# Mutating a minibinder against Deleted in malignant brain tumors 1-like

The target is Deleted in malignant brain tumors 1-like, from Paramuricea clavata.

Target sequence: MFLSEHSLAYSDLQIRLVNPKNNKTAGRVEIYHPSFGWGTVCGLPPWTIVEGGVVCRQLNFTGANATMWYKSPYGQGSGPTLLNNIKCTGNESYIWDCSQPGWNVYDSLCDDLDLDVGVDCY

Starting binder sequence: NNRRIIEQRDSLWEVLEGSPRARKIFKKLVKFLRKAAKTLTPEESDAPLEDFLRENGVTDPKFAANLRFFKDLFWANGHYGPAAQ

A model of the two together, with the target as the first chain:
């Protein structure tokens, strides 16, 4: 069976917030991609409440209080940086539908600076 | 206001996408700000930032303004006050 980008269904993707303190409303944003496993999201260009809001609403929260992209209190992720350069309009249902260059694309700022984004939802 | 933040972010990012030199300076800036944040308040970092801009040859006023605005975003770390209201 040949697999292509057309075989990637949204049901194969997952999103979670990871927090060492077992808090379910705030944490580091991680995404499961079937080709790459669990990975992180880079907060550059600097996330605003617009991008945080998309993540939080995707997780069935109302919106985001804050986004954290350089000194995450949630610890460093161990997987690859799967998305970077995300810019959202605020109308997207899924964070991976926002403007972005594709999955697992190298960016020296993100990959060298450990800028795993976290969010605080309400 | 979030619209102004988005406009300033996008202005900076447009410069970074168009200039390898600007990207190199920006990477140095992030490292500089991480170190500064360990010992300085946001206000105390204003003068060292001006030294950084001078030492790295940042002469274009727009790029300098972009980097000064980024310092404010960096210190806010995505916190926009009670924007959750």
């Amino acid at each position: 069976m040949f697999l292509s980008e057309h075989s990637l269904a949204y049901s194969d993707l997952q999103i979670r917030l990871v927090n060492p303190k077992n808090n379910k409303t705030a944490g580091r944003v991680e995404i499961y991609h079937p080709s790459f496993g669990w990975g992180t999201v880079c907060g550059l260009p600097p996330w605003t409440i617009v991008e945080g809001g998309v993540v939080c609403r995707q997780l069935n929260f109302t919106g985001a209080n804050a986004t954290m992209w350089y000194k995450s209190p949630y610890g460093q992720g161990s997987g690859p940086t799967l998305l970077n350069n995300i810019k959202c309009t605020g109308n997207e249902s899924y964070i991976w539908d926002c403007s972005q260059p594709g999955w697992n694309v190298y960016d020296s700022l993100c990959d060298d600076l450990d800028l795993d984004v976290g969010v605080d939802c309400y | 206001n979030n619209r102004r933040i988005i406009e300033q972010r996008d202005s900076l990012w447009e410069v970074l996408e168009g200039s390898p030199r600007a990207r190199k300076i920006f990477k140095k800036l992030v490292k500089f700000l991480r170190k500064a944040a360990k010992t300085l308040t946001p206000e105390e970092s204003d003068a060292p930032l001006e030294d950084f801009l001078r030492e790295n040859g940042v002469t274009d006023p727009k790029f300098a303004a972009n980097l000064r605005f980024f310092k404010d975003l960096f210190w806010a770390n995505g916190h926009y006050g009670p924007a959750a209201q």

All structures and binding outcomes here are computed predictions, and none has been measured.

## 1. N2E+N77H

In the starting binder, the first template, N2 on helix 1 grazes target I49, while N77 on helix 4 rests against target Y70 and hydrogen-bonds to its backbone. The binder is modified through N2E+N77H, and its predicted affinity holds steady. E2 settles against target I49, but H77 only skims Y70, so gain and loss may cancel. Neither mutation is kept.

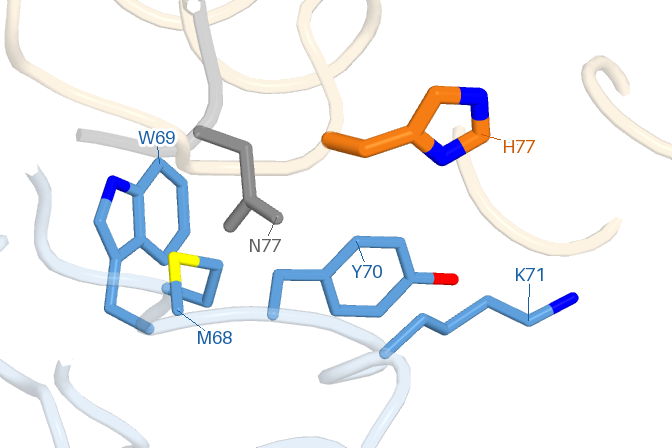
N77H, with the old side chain gray, the new one orange, and target M68, W69, Y70 and K71 blue. Here and below, any dashes link polar atoms that lie close in one sampled model; a bond that most other predictions lack is treated as absent in the text.

## 2. N2L

Binder N2, at the edge of target I49, now changes alone. Predicted affinity following N2L increases relative to the template. Leucine lies against both target T48 and I49, probably covering their nonpolar surfaces better than a polar amide can. This mutant becomes the template.

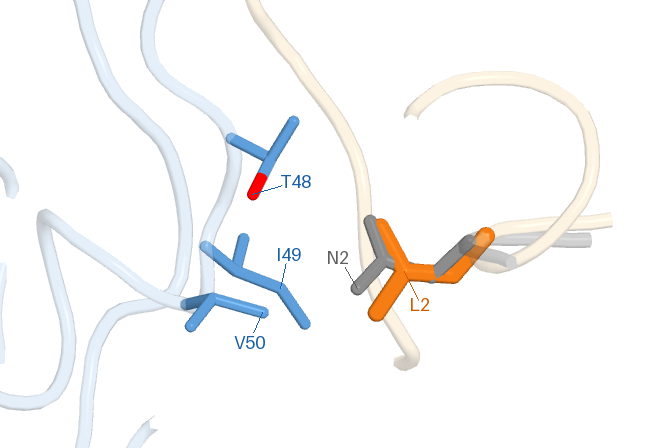
N2L beside target T48, I49 and V50.

## 3. L73F+W75Y

On binder helix 4, L73 contacts target P46 and W69, while W75 has no steady partner. Carrying L73F+W75Y, the binder is expected to attach with equal firmness. F73 adds target W47 and Y75 stays off the interface, so the ring may largely repeat leucine's work. The template stands.

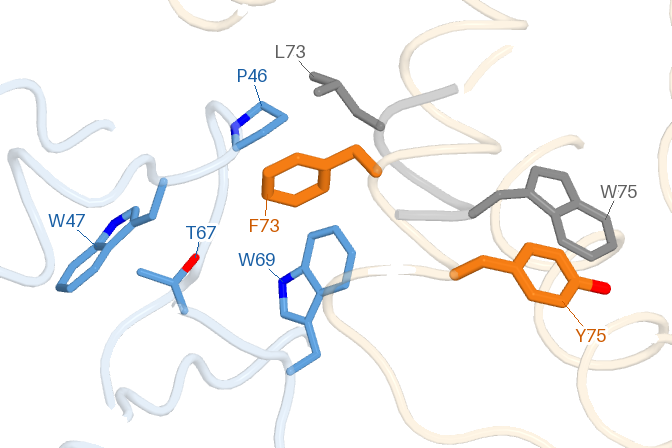
L73F+W75Y with target P46, W47, T67 and W69.

## 4. H79Y

Binder loop residue H79 brushes target A66. H79Y renders the binder neither more nor less potent in predicted binding. Tyrosine leans on target A66 and M68, but this extra packing apparently adds little. The mutation is dropped.

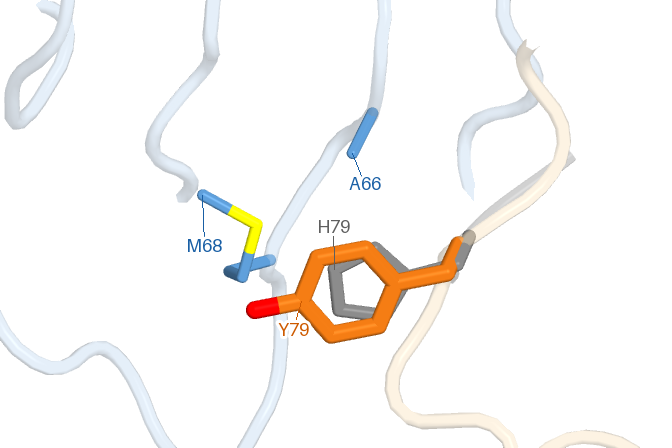
H79Y beside target A66 and M68.

## 5. R34W

R34, on binder helix 2, touches target Y70 and hydrogen-bonds to the backbone of target D114. Computed binding strength for the R34W mutant seems higher than for the template. Tryptophan gives up the hydrogen bond and lies against target Y70 and K71, where its broad ring plausibly suits the tyrosine ring and the lysine's hydrocarbon stem.

Neighbors adjust too: binder V30 reaches target Y70 and binder K27 bonds to the target S108 backbone, while binder F26 and L73 release target L109 and P46, respectively. R34W joins the template.

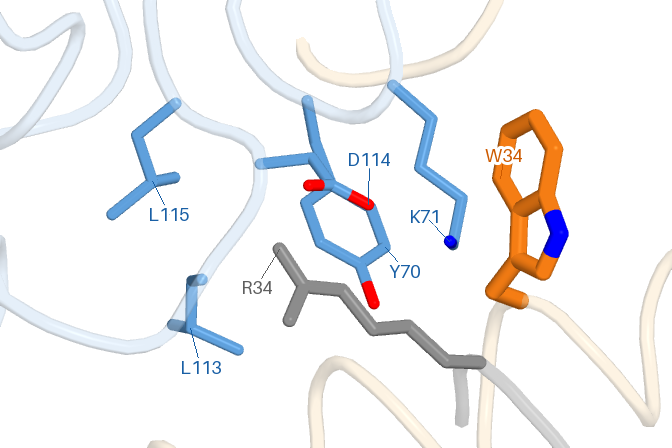
R34W with target Y70, K71 and D114.

## 6. I6Q+R9Y

On binder helix 1, I6 skims target T48 and V50. R9 lies along target P45 and P46, hydrogen-bonds to the P46 backbone and forms a salt bridge with E51. With I6Q+R9Y applied, predicted binding is greatly reduced.

Q6 bonds to the target C88 backbone, and Y9 retains the prolines but neither polar interaction. Binder L2 also loses target T48 and I49, and binder W13 loses P46. Removing arginine's charge is a likely cause, though the mutations are not tested separately. Both are discarded.

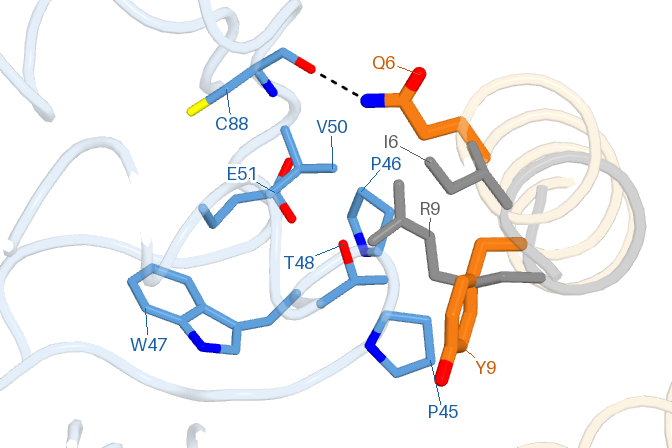
I6Q+R9Y with target P45, P46, E51 and C88.

## 7. G81W+A83M

In the binder's terminal loop, G81 lightly touches target T67, M68 and W69, and A83 has no lasting contact. With the binder modified through G81W+A83M, its modelled affinity holds steady. W81 makes a backbone-to-backbone hydrogen bond with target T67, while M83 finds no partner, suggesting that the added bulk goes unused. Neither is retained.

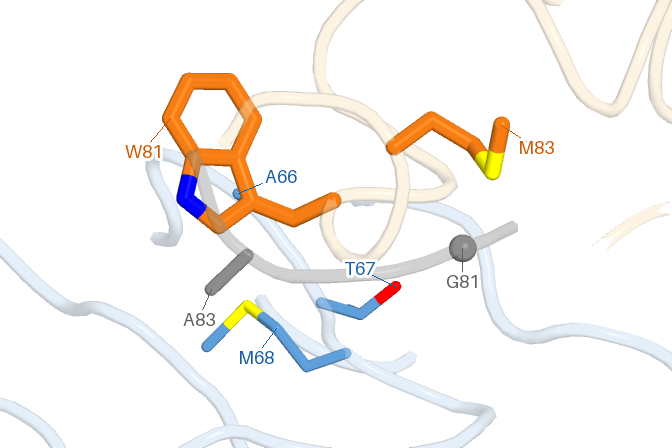
G81W+A83M near target A66, T67 and M68, with the old binder laid onto the new pose.

## 8. F26E

F26, on binder helix 2, sits against target L44. Following F26E, predicted affinity decreases sharply from the template's. The mutant cannot be placed reliably on the target, so its contacts are unknown. A charge is probably costly in this hydrophobic spot and might also disturb the binder's fold. F26 stays.

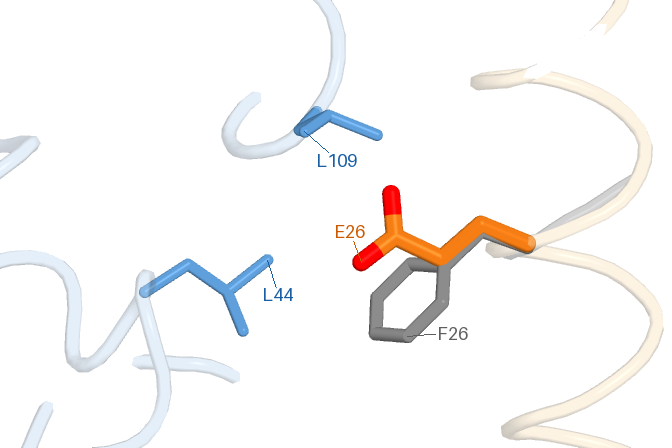
F26E near target L44 and L109, with the mutant laid onto the template's pose.

## 9. D10Q

D10, on binder helix 1, forms a salt bridge with target K87. Carrying D10Q, the binder is predicted to attach far less firmly. Glutamine still touches and hydrogen-bonds to K87, but the binder shifts, with its L2 leaving target T48 and I49 for T89 and its W13 leaving P46. The charge pair seems to fix the alignment in a way a neutral amide cannot. The template keeps D10.

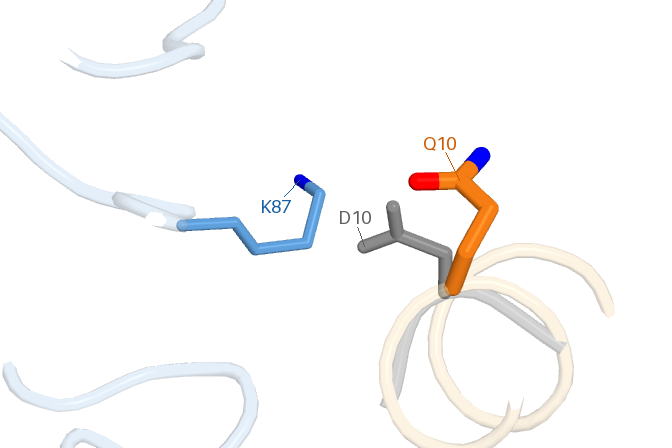
D10Q beside target K87, with the old binder laid onto the new pose.

## 10. R23S

R23, on binder helix 2, pairs its charge with target D107 and rests on L109. R23S renders the binder much less potent in modelled binding. Serine, short and neutral, holds neither partner. The pose moves, and binder R9 loses target P45 and its bond to the P46 backbone, suggesting that R23 helps anchor the wider interface. The mutation is discarded.

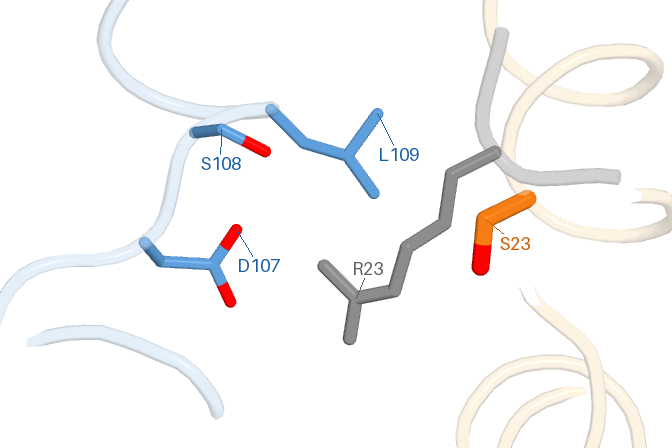
R23S with target D107, S108 and L109.

## 11. Y80W

Binder loop residue Y80 contacts target P46 and W69, and its backbone hydrogen-bonds to W69. Predicted binding strength for Y80W seems level with the template. Tryptophan extends the packing to target W47 and T48 but lacks the hydrogen bond, perhaps an even trade. Y80 remains.

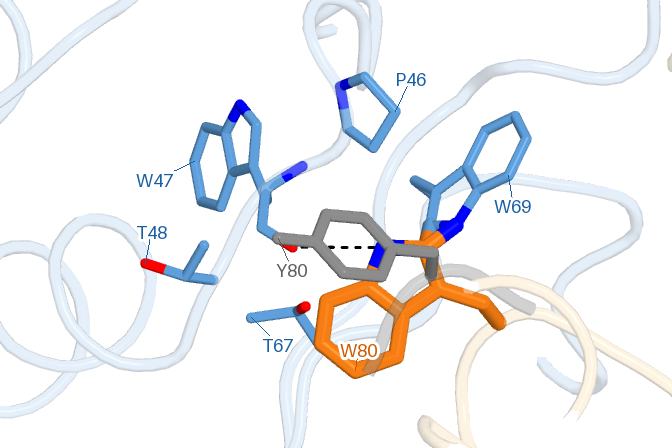
Y80W with target P46, W47, T48 and W69.

## 12. H79A

In the current template, binder H79 only grazes target T67 and W69. With H79A applied, binding is predicted to be maintained. Alanine makes glancing contact with target W47 and T48. Since tyrosine was also neutral here, this side chain probably contributes little in these templates. H79 is left in place.

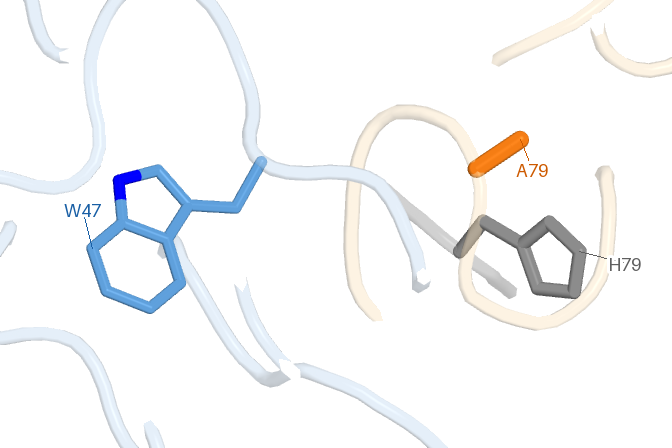
H79A near target W47.

## 13. L2Y

Binder L2 covers target T48 and I49. The binder is modified through L2Y, and its computed affinity falls. Tyrosine keeps I49 but loses T48, although binder L16 gains target L109. The larger, rigid ring may fit this patch less well than branched leucine, which stays.

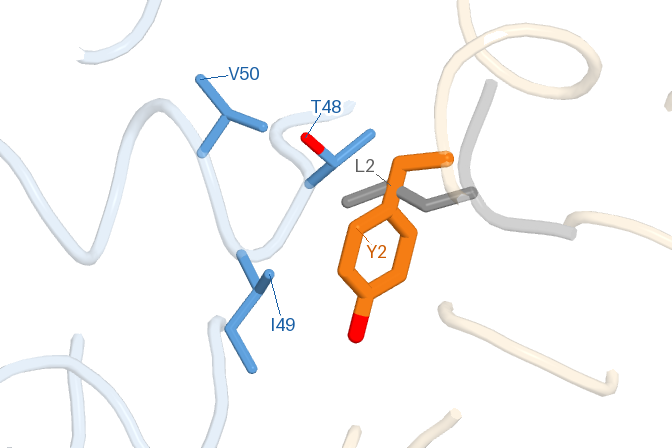
L2Y beside target T48, I49 and V50.

## 14. L73F+A84N

In this template, neither L73 on helix 4 nor A84 in the terminal loop contacts the target steadily. Following L73F+A84N, predicted affinity increases over the template's. F73 meets target P46 and W69, and N84 brushes I49. Binder I6, L16 and H79 gain target T48, L109 and M68, respectively, while binder L2 releases I49.

Phenylalanine may restore packing that L73 lost when R34W arrived, which would fit the neutral result of L73F+W75Y earlier. However, no mutant separates L73F from A84N. Both enter the template.

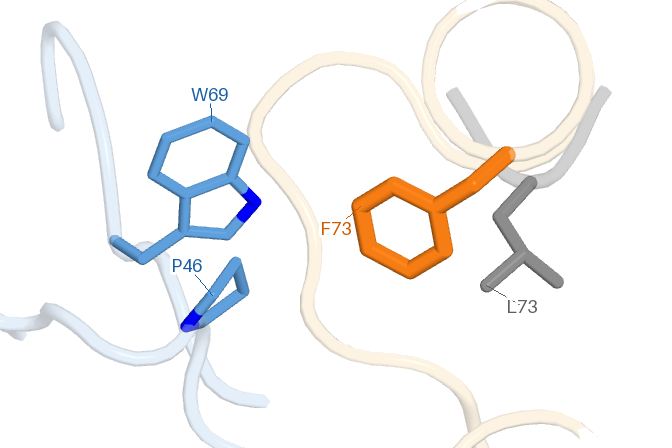
L73F beside target P46 and W69.

## 15. K27L

K27, on binder helix 2, hydrogen-bonds to the backbones of target S108 and D111 and lies across L109 and L113. Carrying K27L, the binder is expected to attach less firmly. Leucine retains only L109, and binder I6 and L16 lose their packing on target T48 and L109. Lysine likely suits this target loop by combining a nonpolar stem with a hydrogen-bonding tip. K27 stays.

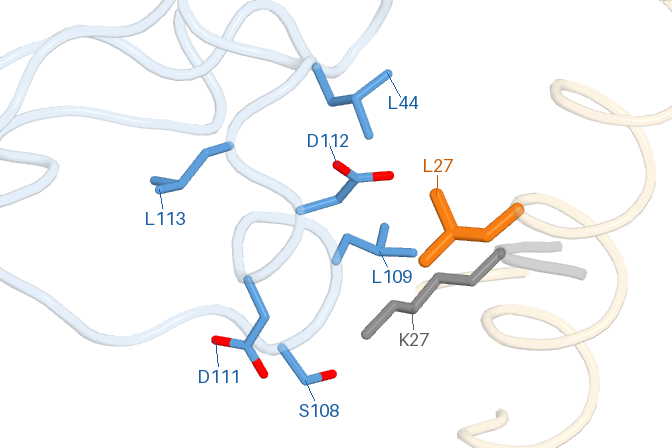
K27L with target S108, L109, D111 and L113.

## 16. A83G

Binder loop residue A83 lightly touches target I49. A83G leaves the binder neither more nor less potent in predicted binding. Glycine still skims I49. Binder H79, N84 and Q85 gain hydrogen bonds to the backbones of target K71, T67 and N65, while H79 loses M68. The loop may simply have several comparable arrangements. The template is unchanged.

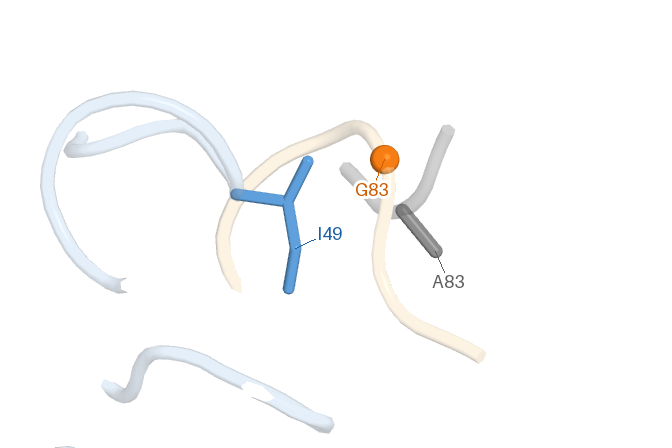
A83G beside target I49.

## The best design

The best design is mutant 14, carrying N2L+R34W+L73F+A84N. It is predicted to bind far better than the start, and its interface is modelled with confidence.

Final sequence: NLRRIIEQRDSLWEVLEGSPRARKIFKKLVKFLWKAAKTLTPEESDAPLEDFLRENGVTDPKFAANLRFFKDFFWANGHYGPANQ

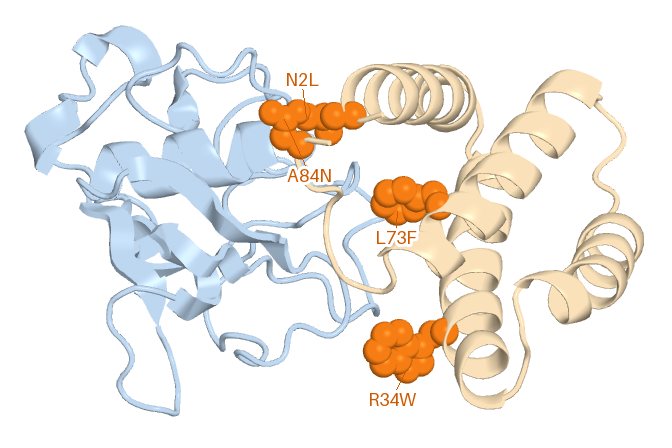
The final complex, with the target pale blue, the binder pale orange and the side chains that differ from the start as orange spheres.

## What this target wants

The predictions favor charged anchors around a hydrophobic center. Binder position 10 calls for an acid facing target K87, and position 23 for a long, basic side chain facing target D107. Arginine at 9, opposite target E51, probably serves similarly, though it changes only alongside I6. Lysine at 27 suits the backbone of target S108 and D111.

Among nonpolar contacts, the models favor leucine at binder position 2 against target T48, phenylalanine at 26 against L44, and tryptophan at 34 against Y70 and K71. Phenylalanine at 73, against target P46 and W69, is favored in combination with N84. Binder W13, F70 and F74 also line this surface but remain untested.

The predictions argue against neutralizing the salt bridges, placing an acid at 26, removing the polar tip at 27 or enlarging position 2 to tyrosine. Extra bulk at binder loop positions 79, 80, 81 and 83 brings no predicted gain, even where it adds contacts.